Designing a nanobody against the quinol monooxygenase YgiN

The target is the quinol monooxygenase YgiN from Actinomycetes, and the chain used here may be one domain of it.

Target sequence: MLTPGPNGPVRPMTRAAESGTEVWAVARLKPHEGKLEEFKRAAAKCREATRTRDTGTLRYEIHLSADESECVFIEGYRDVDALLEHNANIGALLPAMLSTGSVSAELFGHFSDEFKTRWQGDPVQFFAPLEAARSSAGA

Starting nanobody: QVQLVESGGGLVQAEGSLRLSCLVSGDVDNYFSIGWYRQAPGKQREFVARILFDVIISYADSVRGRFTISKDNSKKTLYLQMGSLQPEDTAVYYCRLDSIKSYWGQGTQVTVSS

Predicted starting complex, target first:
Amino acid sequence: MLTPGPNGPVRPMTRAAESGTEVWAVARLKPHEGKLEEFKRAAAKCREATRTRDTGTLRYEIHLSADESECVFIEGYRDVDALLEHNANIGALLPAMLSTGSVSAELFGHFSDEFKTRWQGDPVQFFAPLEAARSSAGA
Amino acid sequence: QVQLVESGGGLVQAEGSLRLSCLVSGDVDNYFSIGWYRQAPGKQREFVARILFDVIISYADSVRGRFTISKDNSKKTLYLQMGSLQPEDTAVYYCRLDSIKSYWGQGTQVTVSS
């Protein structure tokens, strides 16, 4: 039995997630002085849009450091297409949120070189899964 | 359907300037990124400049300080102002728009003579 989560789309809308196709992101936003409440309002809109519009988002959590000087987003997606869907679904809402602070992100999973070119020059770093050693020495 | 049409390319002397335009037509709801890429003969296409989520502007290190990206939403046009041009900037320049799908223009040739 599938149980809808409060922070994401109904799980049956996603294809069965294989560990080799899932992608994850950790994004960090440091609010500018005086912008925390504006950030919270914008983030709430992004969270609601994620819940109602995304079909392949596995997790979308927003956390604050104890002194509220930094916000951390923990994001999980069934595959790269789900990540792109998410970006499109919240794209009109992001300017308000991203204007409240400085942002950076780390992306985890298998990304094509073509996908990585979309982020060249941005504060985004890519990490591939640690794979079991393969006997392909001789490269 | 979405179309991207670049213009403004041409031949210019080193240290000269050009302004490229990219006209976006069609129904382009919910895009999140628009920018410029270039490809010199025999090289891979490389990033030049991007506006992400309407507020984050990024440049390749090789053009930072010389090129300025901007857009005019009312005219549905993306611009690239290129200054202090060098022969190494010679390439076909492509406009790219990212939504759920990615769209490319046909490219416009920029040639910088020494």
């Amino acid at each position: 039995m599938l149980t809808p989560g409060p922070n994401g789309p109904v799980r049956p809308m996603t294809r069965a997630a294989e560990s080799g196709t899932e992608v994850w992101a950790v994004a960090r936003l440091k609010p500018h002085e005086g912008k925390l409440e504006e950030f919270k309002r914008a983030a709430a809109k992004c969270r609601e849009a994620t819940r109602t519009r995304d079909t392949g988002t596995l997790r979308y959590e927003i956390h604050l450091s104890a002194d509220e000087s930094e916000c951390v987003f923990i994001e999980g997606y069934r595959d790269v297409d789900a990540l792109l869907e998410h970006n499109a679904n919240i794209g009109a809402l992001l300017p308000a949120m991203l204007s409240t602070g400085s942002v950076s992100a780390e992306l985890f999973g298998h990304f094509s070189d073509e996908f990585k070119t979309r982020w060249q020059g941005d504060p985004v770093q890519f990490f591939a899964p640690l794979e079991a050693a393969r006997s392909s020495a001789g490269a | 359907q979405v179309q991207l049409v670049e213009s403004g390319g041409g031949l210019v002397q080193a240290e000269g300037s050009l302004r490229l335009s990219c006209l976006v037509s069609g129904d382009v709801d919910n895009y999140f990124s628009i920018g410029w890429y270039r490809q010199a003969p025999g090289k891979q296409r490389e990033f030049v400049a991007r506006i992400l989520f309407d507020v984050i502007i990024s440049y390749a290190d090789s053009v930072r300080g010389r090129f300025t990206i901007s857009k005019d939403n009312s005219k549905k046009t993306l611009y690239l102002q290129m200054g202090s041009l060098q022969p190494e900037d010679t390439a076909v320049y492509y406009c790219r728009l990212d939504s759920i799908k990615s769209y490319w223009g046909q490219g416009t040739q920029v040639t910088v003579s020494s």

The site spans two helical stretches and a loop. The target's first stretch, Leu84 to Ser99, offers a hydrophobic patch around Leu94, Pro95 and Leu98. Its second carries Glu114, Thr117, Arg118 and Trp119 and leads into the loop of Gln120, Gly121 and Asp122. Numbering is sequential along each chain and follows no antibody scheme.

The starting nanobody meets the first stretch with Asn30 and Phe32 of CDR1, Phe53 and Val55 of CDR2, and Ile100 of CDR3. Its Arg50, Arg96 and Asp98 form salt bridges with target Asp122, Glu114 and Arg118, respectively. All structures here are computer models, and every effect on binding is predicted from them rather than measured. Each design is made from the best so far, called the baseline, and compared with it.

1. F53V/S99G is expected to enhance affinity. In CDR2, Phe53 lies against target Asn87, Leu94 and Leu98, whereas the smaller valine sits on Leu94 and Pro95. Binder Phe32 trades target Leu84 for Leu94, and binder Leu52 loses target Trp119. In CDR3, Ser99 has no lasting contact, but the glycine backbone hydrogen-bonds to target Arg118, perhaps helped by added flexibility. Either replacement could be responsible, and both enter the baseline.

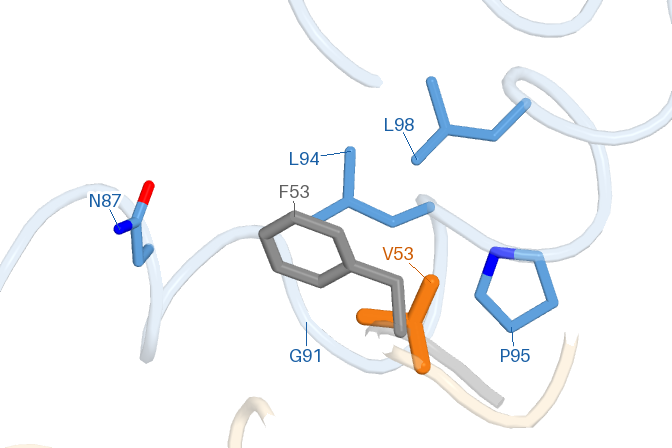
F53V, with the old side chain in gray, the new in orange, and target Asn87, Gly91, Leu94, Pro95 and Leu98 in blue. The close-ups each come from a single predicted structure, whose polar contacts are dashed; only those that persist from model to model count as bonds in the text.

2. With D98Q, predicted affinity decreases sharply. Asp98 in CDR3 rests against target Arg118 and forms a salt bridge with it. The variant cannot be placed reliably on the target, plausibly because a longer, neutral amide cannot reproduce that ion pair. Asp98 stays.

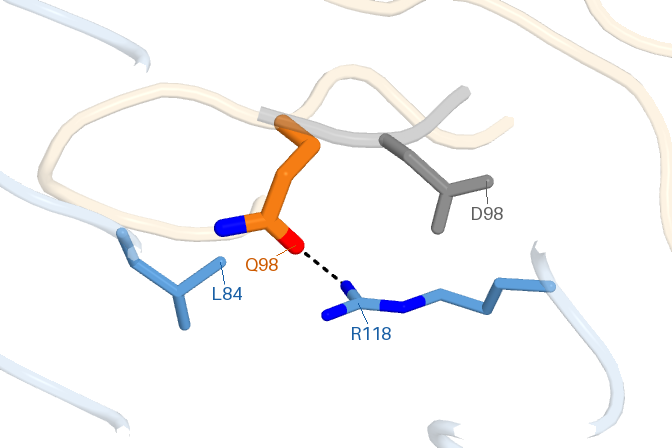
D98Q beside target Leu84 and Arg118.

3. S58Y/R96Q is predicted to be deleterious. In CDR2, Ser58 hydrogen-bonds to target Asp122, while tyrosine lies along Gly121, Asp122 and Pro123 without that bond. In CDR3, Arg96 has a salt bridge to target Glu114 and hydrogen bonds to its backbone and to Thr117; glutamine simply leans on Arg118. Framework Tyr37 and Phe47 gain hydrogen bonds to the target, apparently too little compensation. The two effects cannot be separated, and neither replacement is kept.

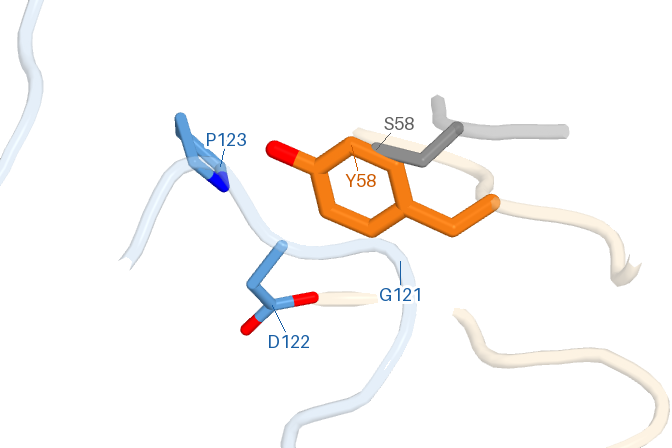
S58Y with target Gly121, Asp122 and Pro123.

4. I100V is expected to reduce affinity greatly. Ile100 in CDR3 contacts target Ala88, and with valine the model finds no dependable binding mode. The shorter side chain may reach the helix less well, but this contact hardly explains so large an effect from one carbon. The baseline is unchanged.

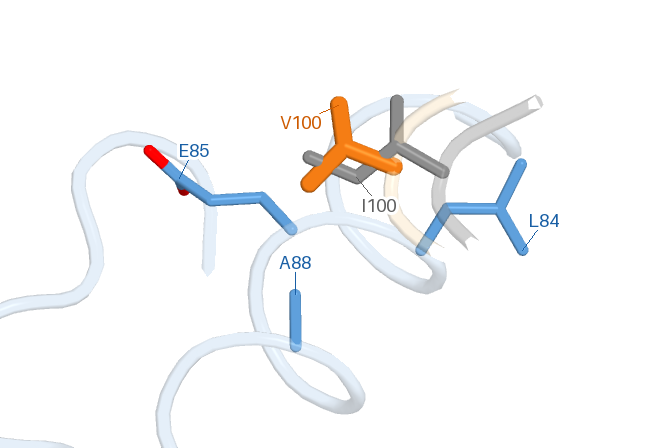
I100V near target Leu84, Glu85 and Ala88.

5. For I56F, the prediction is strongly deleterious. Ile56 in CDR2 only grazes target Leu98, Val103 and Asp122, which might suggest room for a larger residue. Yet the phenylalanine variant has no well-defined placement. The rigid ring may crowd the interface or disturb CDR2, and isoleucine is retained.

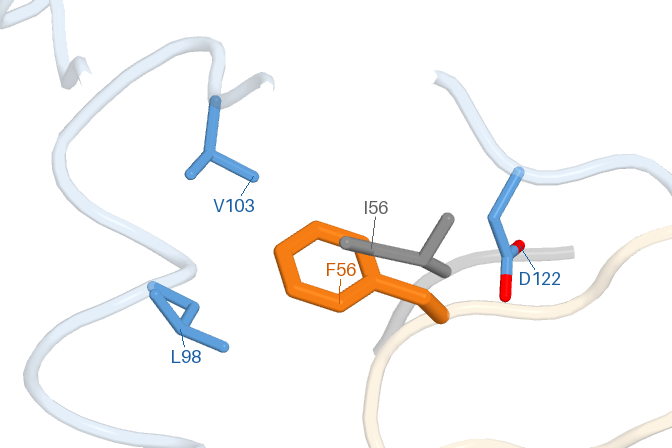
I56F with target Leu98, Val103 and Asp122.

6. Predicted affinity decreases steeply with R96Y. Binder Arg96 sits close to the like charge of target Arg118, but it also pairs with Glu114 and hydrogen-bonds to Thr117. With tyrosine, the geometry of the complex becomes uncertain. The arginine's polar bonds probably outweigh any repulsion, and it remains in the baseline.

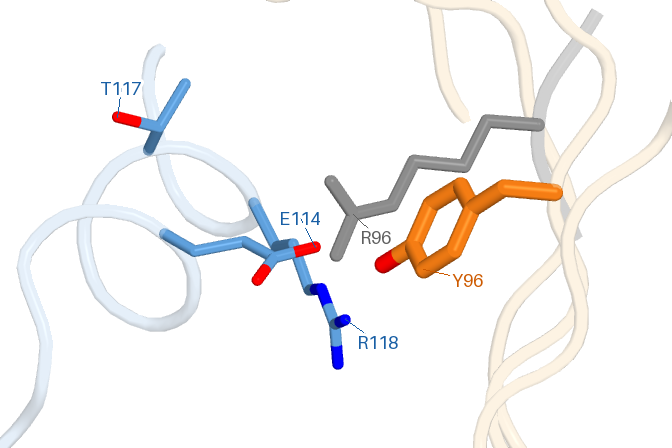
R96Y among target Glu114, Thr117 and Arg118.

7. S102T is predicted to be beneficial. Serine and threonine at this CDR3 position both hydrogen-bond to target Arg118, so the contacts do not explain the gain. Threonine keeps the hydroxyl and adds a branch that might restrict its motion. Thr102 joins Val53 and Gly99 in the baseline.

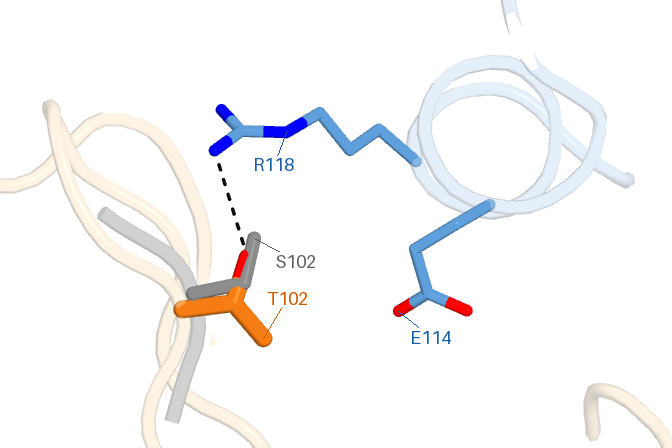
S102T beside target Glu114 and Arg118.

8. R50Y/V55A, both in CDR2, is expected to reduce affinity severely. Arg50 hydrogen-bonds to the target backbone at Arg118 and Gln120, lies against Trp119 and pairs with Asp122. Val55 covers target Pro95, Leu98 and Ser99. Tyrosine lacks the charge and alanine offers less hydrophobic surface, so either could explain why no reliable complex emerges. Both are discarded.

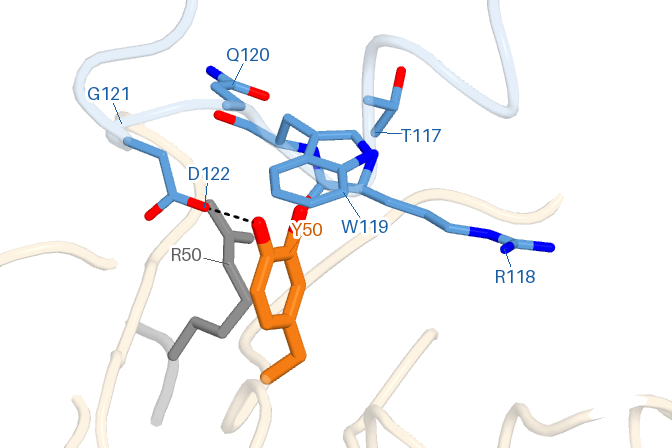
R50Y with the target segment from Thr117 to Asp122.

9. V53Y brings a large decrease in predicted affinity. Binder Val53 fits against target Leu94 and Pro95, whereas the tyrosine variant cannot be positioned with confidence. Together with the first design, this suggests that the patch suits a compact aliphatic residue better than an aromatic ring. Valine stays.

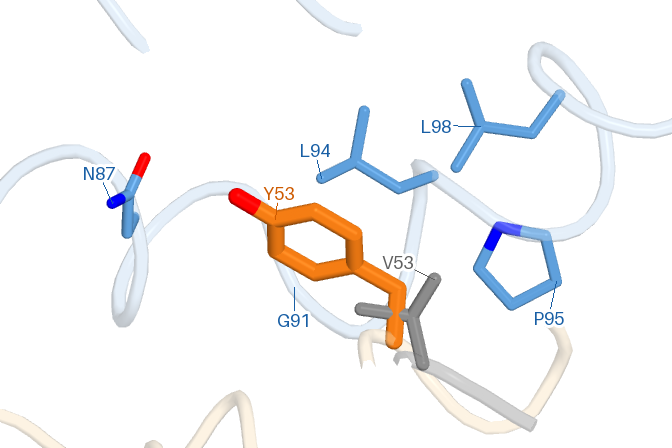
V53Y facing target Asn87, Gly91, Leu94, Pro95 and Leu98.

10. D98E/I100G is predicted to be highly deleterious. In CDR3, glutamate keeps the charge that pairs with target Arg118 but carries it farther out, while glycine removes the side chain that meets target Ala88. The resulting binding mode is unresolved, and the pair is dropped. Since I100V alone is already very costly in the predictions, this design cannot tell us whether glutamate would be tolerated.

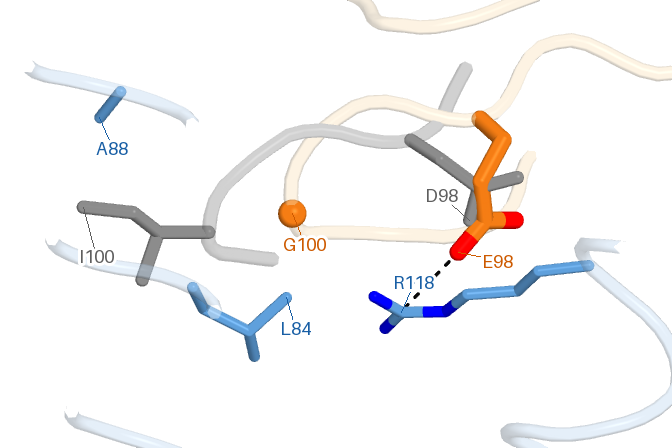
D98E/I100G with target Leu84, Ala88 and Arg118.

11. With L52F, predicted affinity decreases greatly. Leu52 in CDR2 just brushes target Asp122, while phenylalanine reaches Leu94, Leu98 and Trp119. Binder Phe32, however, leaves target Leu94 and Trp119 for Leu84 and Ala88. Binder Phe47 also loses target Gly121, although Arg50 gains packing against target Arg118. The new ring seems to displace Phe32 from a more useful position, so added contact at one residue need not help the whole interface. Leu52 is kept.

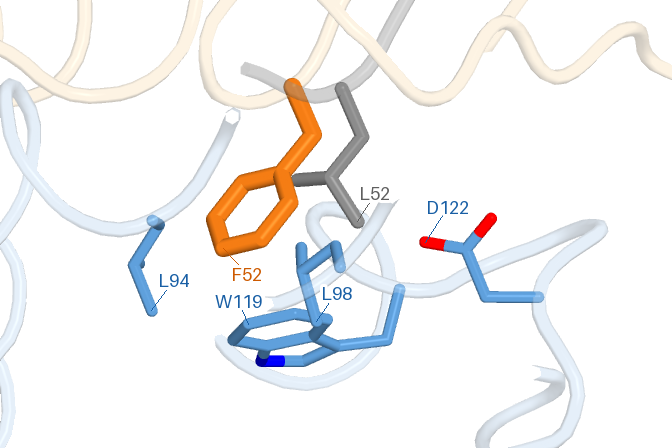
L52F among target Leu94, Leu98, Trp119 and Asp122.

12. D29S/V53Y is expected to reduce affinity substantially. Position 29 in CDR1 makes no persistent contact with either side chain. Binder Tyr53 hydrogen-bonds to target Asn87 and touches Leu94 and Leu98, giving up valine's contact with Pro95. Meanwhile binder Phe32 shifts from target Leu94 to Leu84, and binder Val55 loses target Ser99. Given its result alone, tyrosine is the likelier cause, perhaps by unsettling its neighbors. Neither replacement is carried forward.

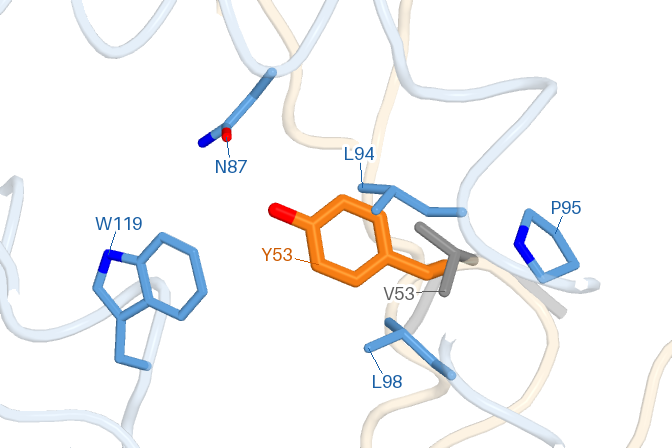
V53Y with target Asn87, Leu94, Pro95, Leu98 and Trp119.

13. Predicted affinity decreases with V55R/G99E. Binder Arg55 keeps valine's contacts with target Pro95 and Ser99 but loses Leu98. Binder Glu99 preserves the backbone hydrogen bond to target Arg118, which therefore does not require glycine, and the Ile100 backbone now bonds to that arginine too. A charge beside the hydrophobic patch or a less flexible CDR3 could account for the decline. The baseline stands.

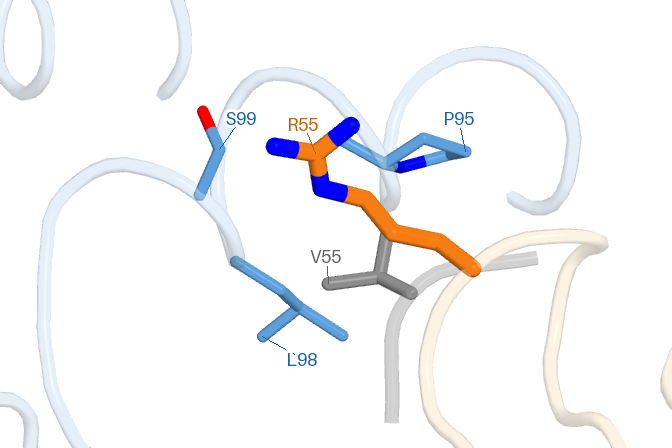
V55R beside target Pro95, Leu98 and Ser99.

14. F32Y/D98R is predicted to be severely deleterious. Phe32 in CDR1 nestles among target Asn87, Leu94 and Trp119, where an added hydroxyl may be hard to accommodate. D98R turns the binder's acidic partner for target Arg118 into a like charge. No trustworthy arrangement results, and both are set aside. Charge reversal is a plausible cause, but the effect of F32Y is not isolated.

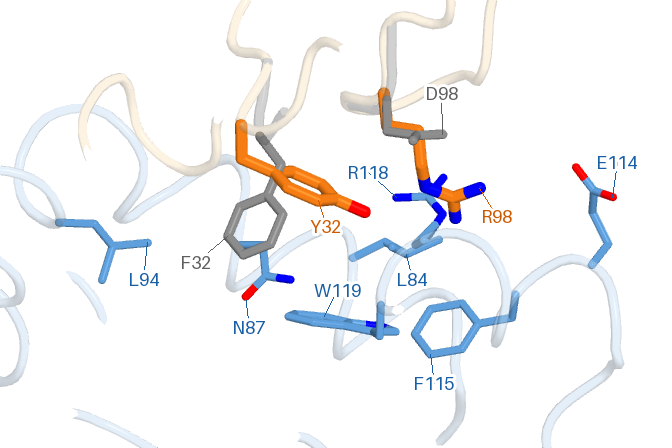
F32Y/D98R laid onto the earlier design's pose, with target residues including Asn87, Leu94, Arg118 and Trp119.

15. R96L is expected to reduce affinity sharply. Leucine can supply neither binder Arg96's salt bridge to target Glu114 nor its hydrogen bond to Thr117, and the nanobody's placement becomes doubtful. Glutamine, tyrosine and leucine all remove the positive charge, which points to that pairing as important. Arg96 is retained.

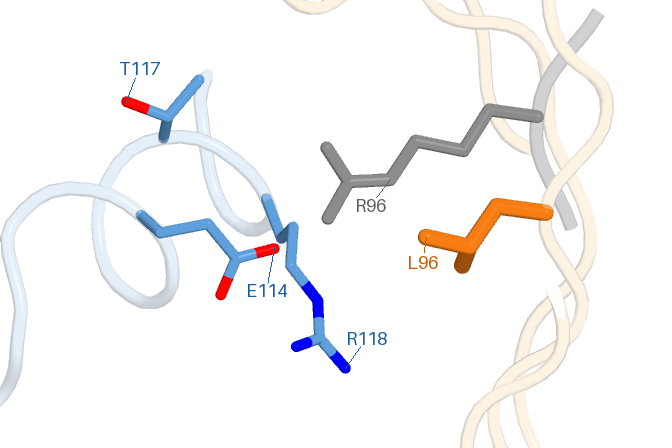
R96L with target Glu114, Thr117 and Arg118.

16. For D98W, the decrease in predicted affinity is large. The binder's tryptophan lies against target Arg118 and Trp119 and hydrogen-bonds to the Arg118 backbone, while binder Arg50 adds packing with target Asp122. But the aspartate's salt bridge is gone, binder Arg96 loses its bonds to target Glu114 and Thr117, and framework Tyr37 loses its bond to the Thr117 backbone. Extra packing appears to be a poor exchange for this polar network, and Asp98 stays.

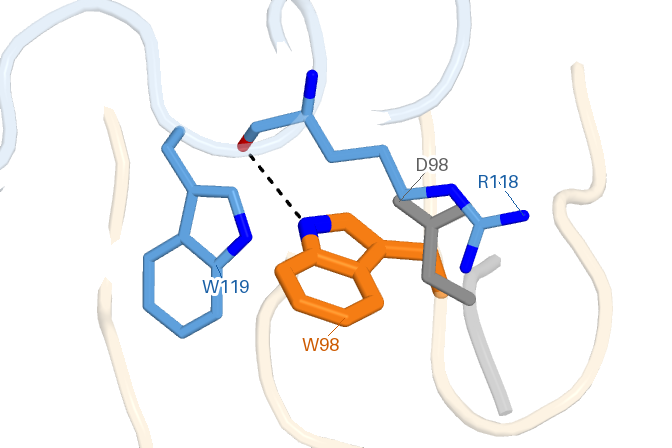
D98W beside target Arg118 and Trp119.

17. With Y31F, predicted affinity increases. Neither ring at this CDR1 position has a stable contact with the target, so the interface offers no direct explanation. Removing the hydroxyl might influence the loop that presents binder Asn30 and Phe32, though that is conjecture. The replacement is kept.

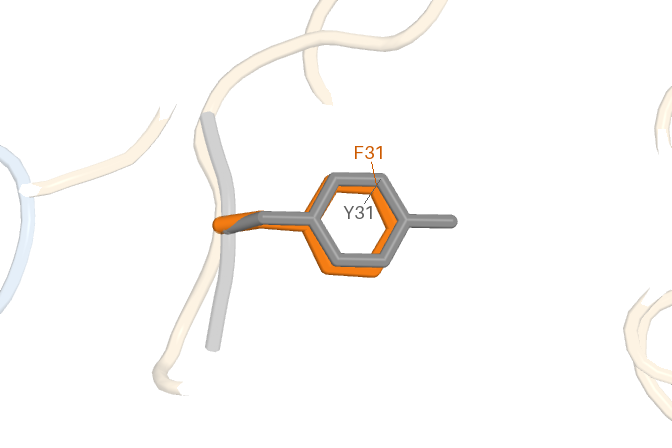
Y31F, with no target residue close enough to be drawn.

The best design overall is Y31F/F53V/S99G/S102T. Its predicted affinity is far higher than that of the starting nanobody, and its interface is modelled with confidence.

Final nanobody: QVQLVESGGGLVQAEGSLRLSCLVSGDVDNFFSIGWYRQAPGKQREFVARILVDVIISYADSVRGRFTISKDNSKKTLYLQMGSLQPEDTAVYYCRLDGIKTYWGQGTQVTVSS

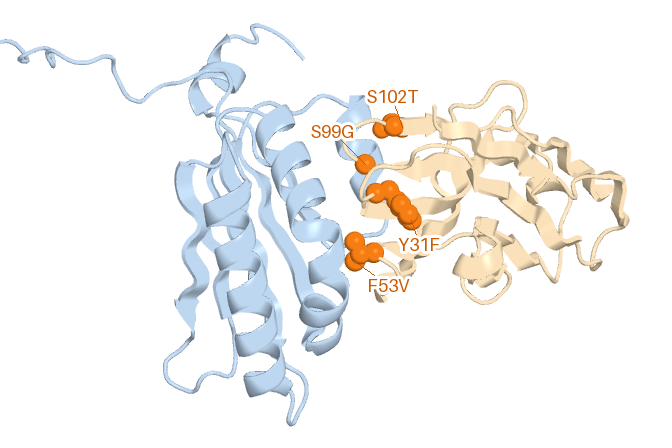
The final complex, with the target in pale blue, the nanobody in pale orange and the side chains that differ from the start as orange spheres.

Along the target's Glu114 to Asp122 segment, the predictions favor a binder with complementary charges: Arg96 for target Glu114, Asp98 for target Arg118, and Arg50 for target Asp122 and the nearby backbone. Single replacements support the first two, while Arg50 is changed only as part of a pair. Around these, the favored binder offers hydrogen bonds from Tyr37, Ser58, Thr102 and the Gly99 backbone, with Phe47 against the target loop.

On the hydrophobic helical surface, the predictions favor aliphatic side chains of closely matched size: valines at binder positions 53 and 55 over target Leu94, Pro95 and Leu98, and Ile100 against target Ala88. Binder Phe32 appears best placed against target Leu94 and Trp119, and phenylalanine is preferred to tyrosine at binder position 31 for reasons the contacts do not reveal. The models argue against aromatic rings at binder positions 52, 53 and 56, against shortening Ile100, and against giving up a salt bridge for more packing.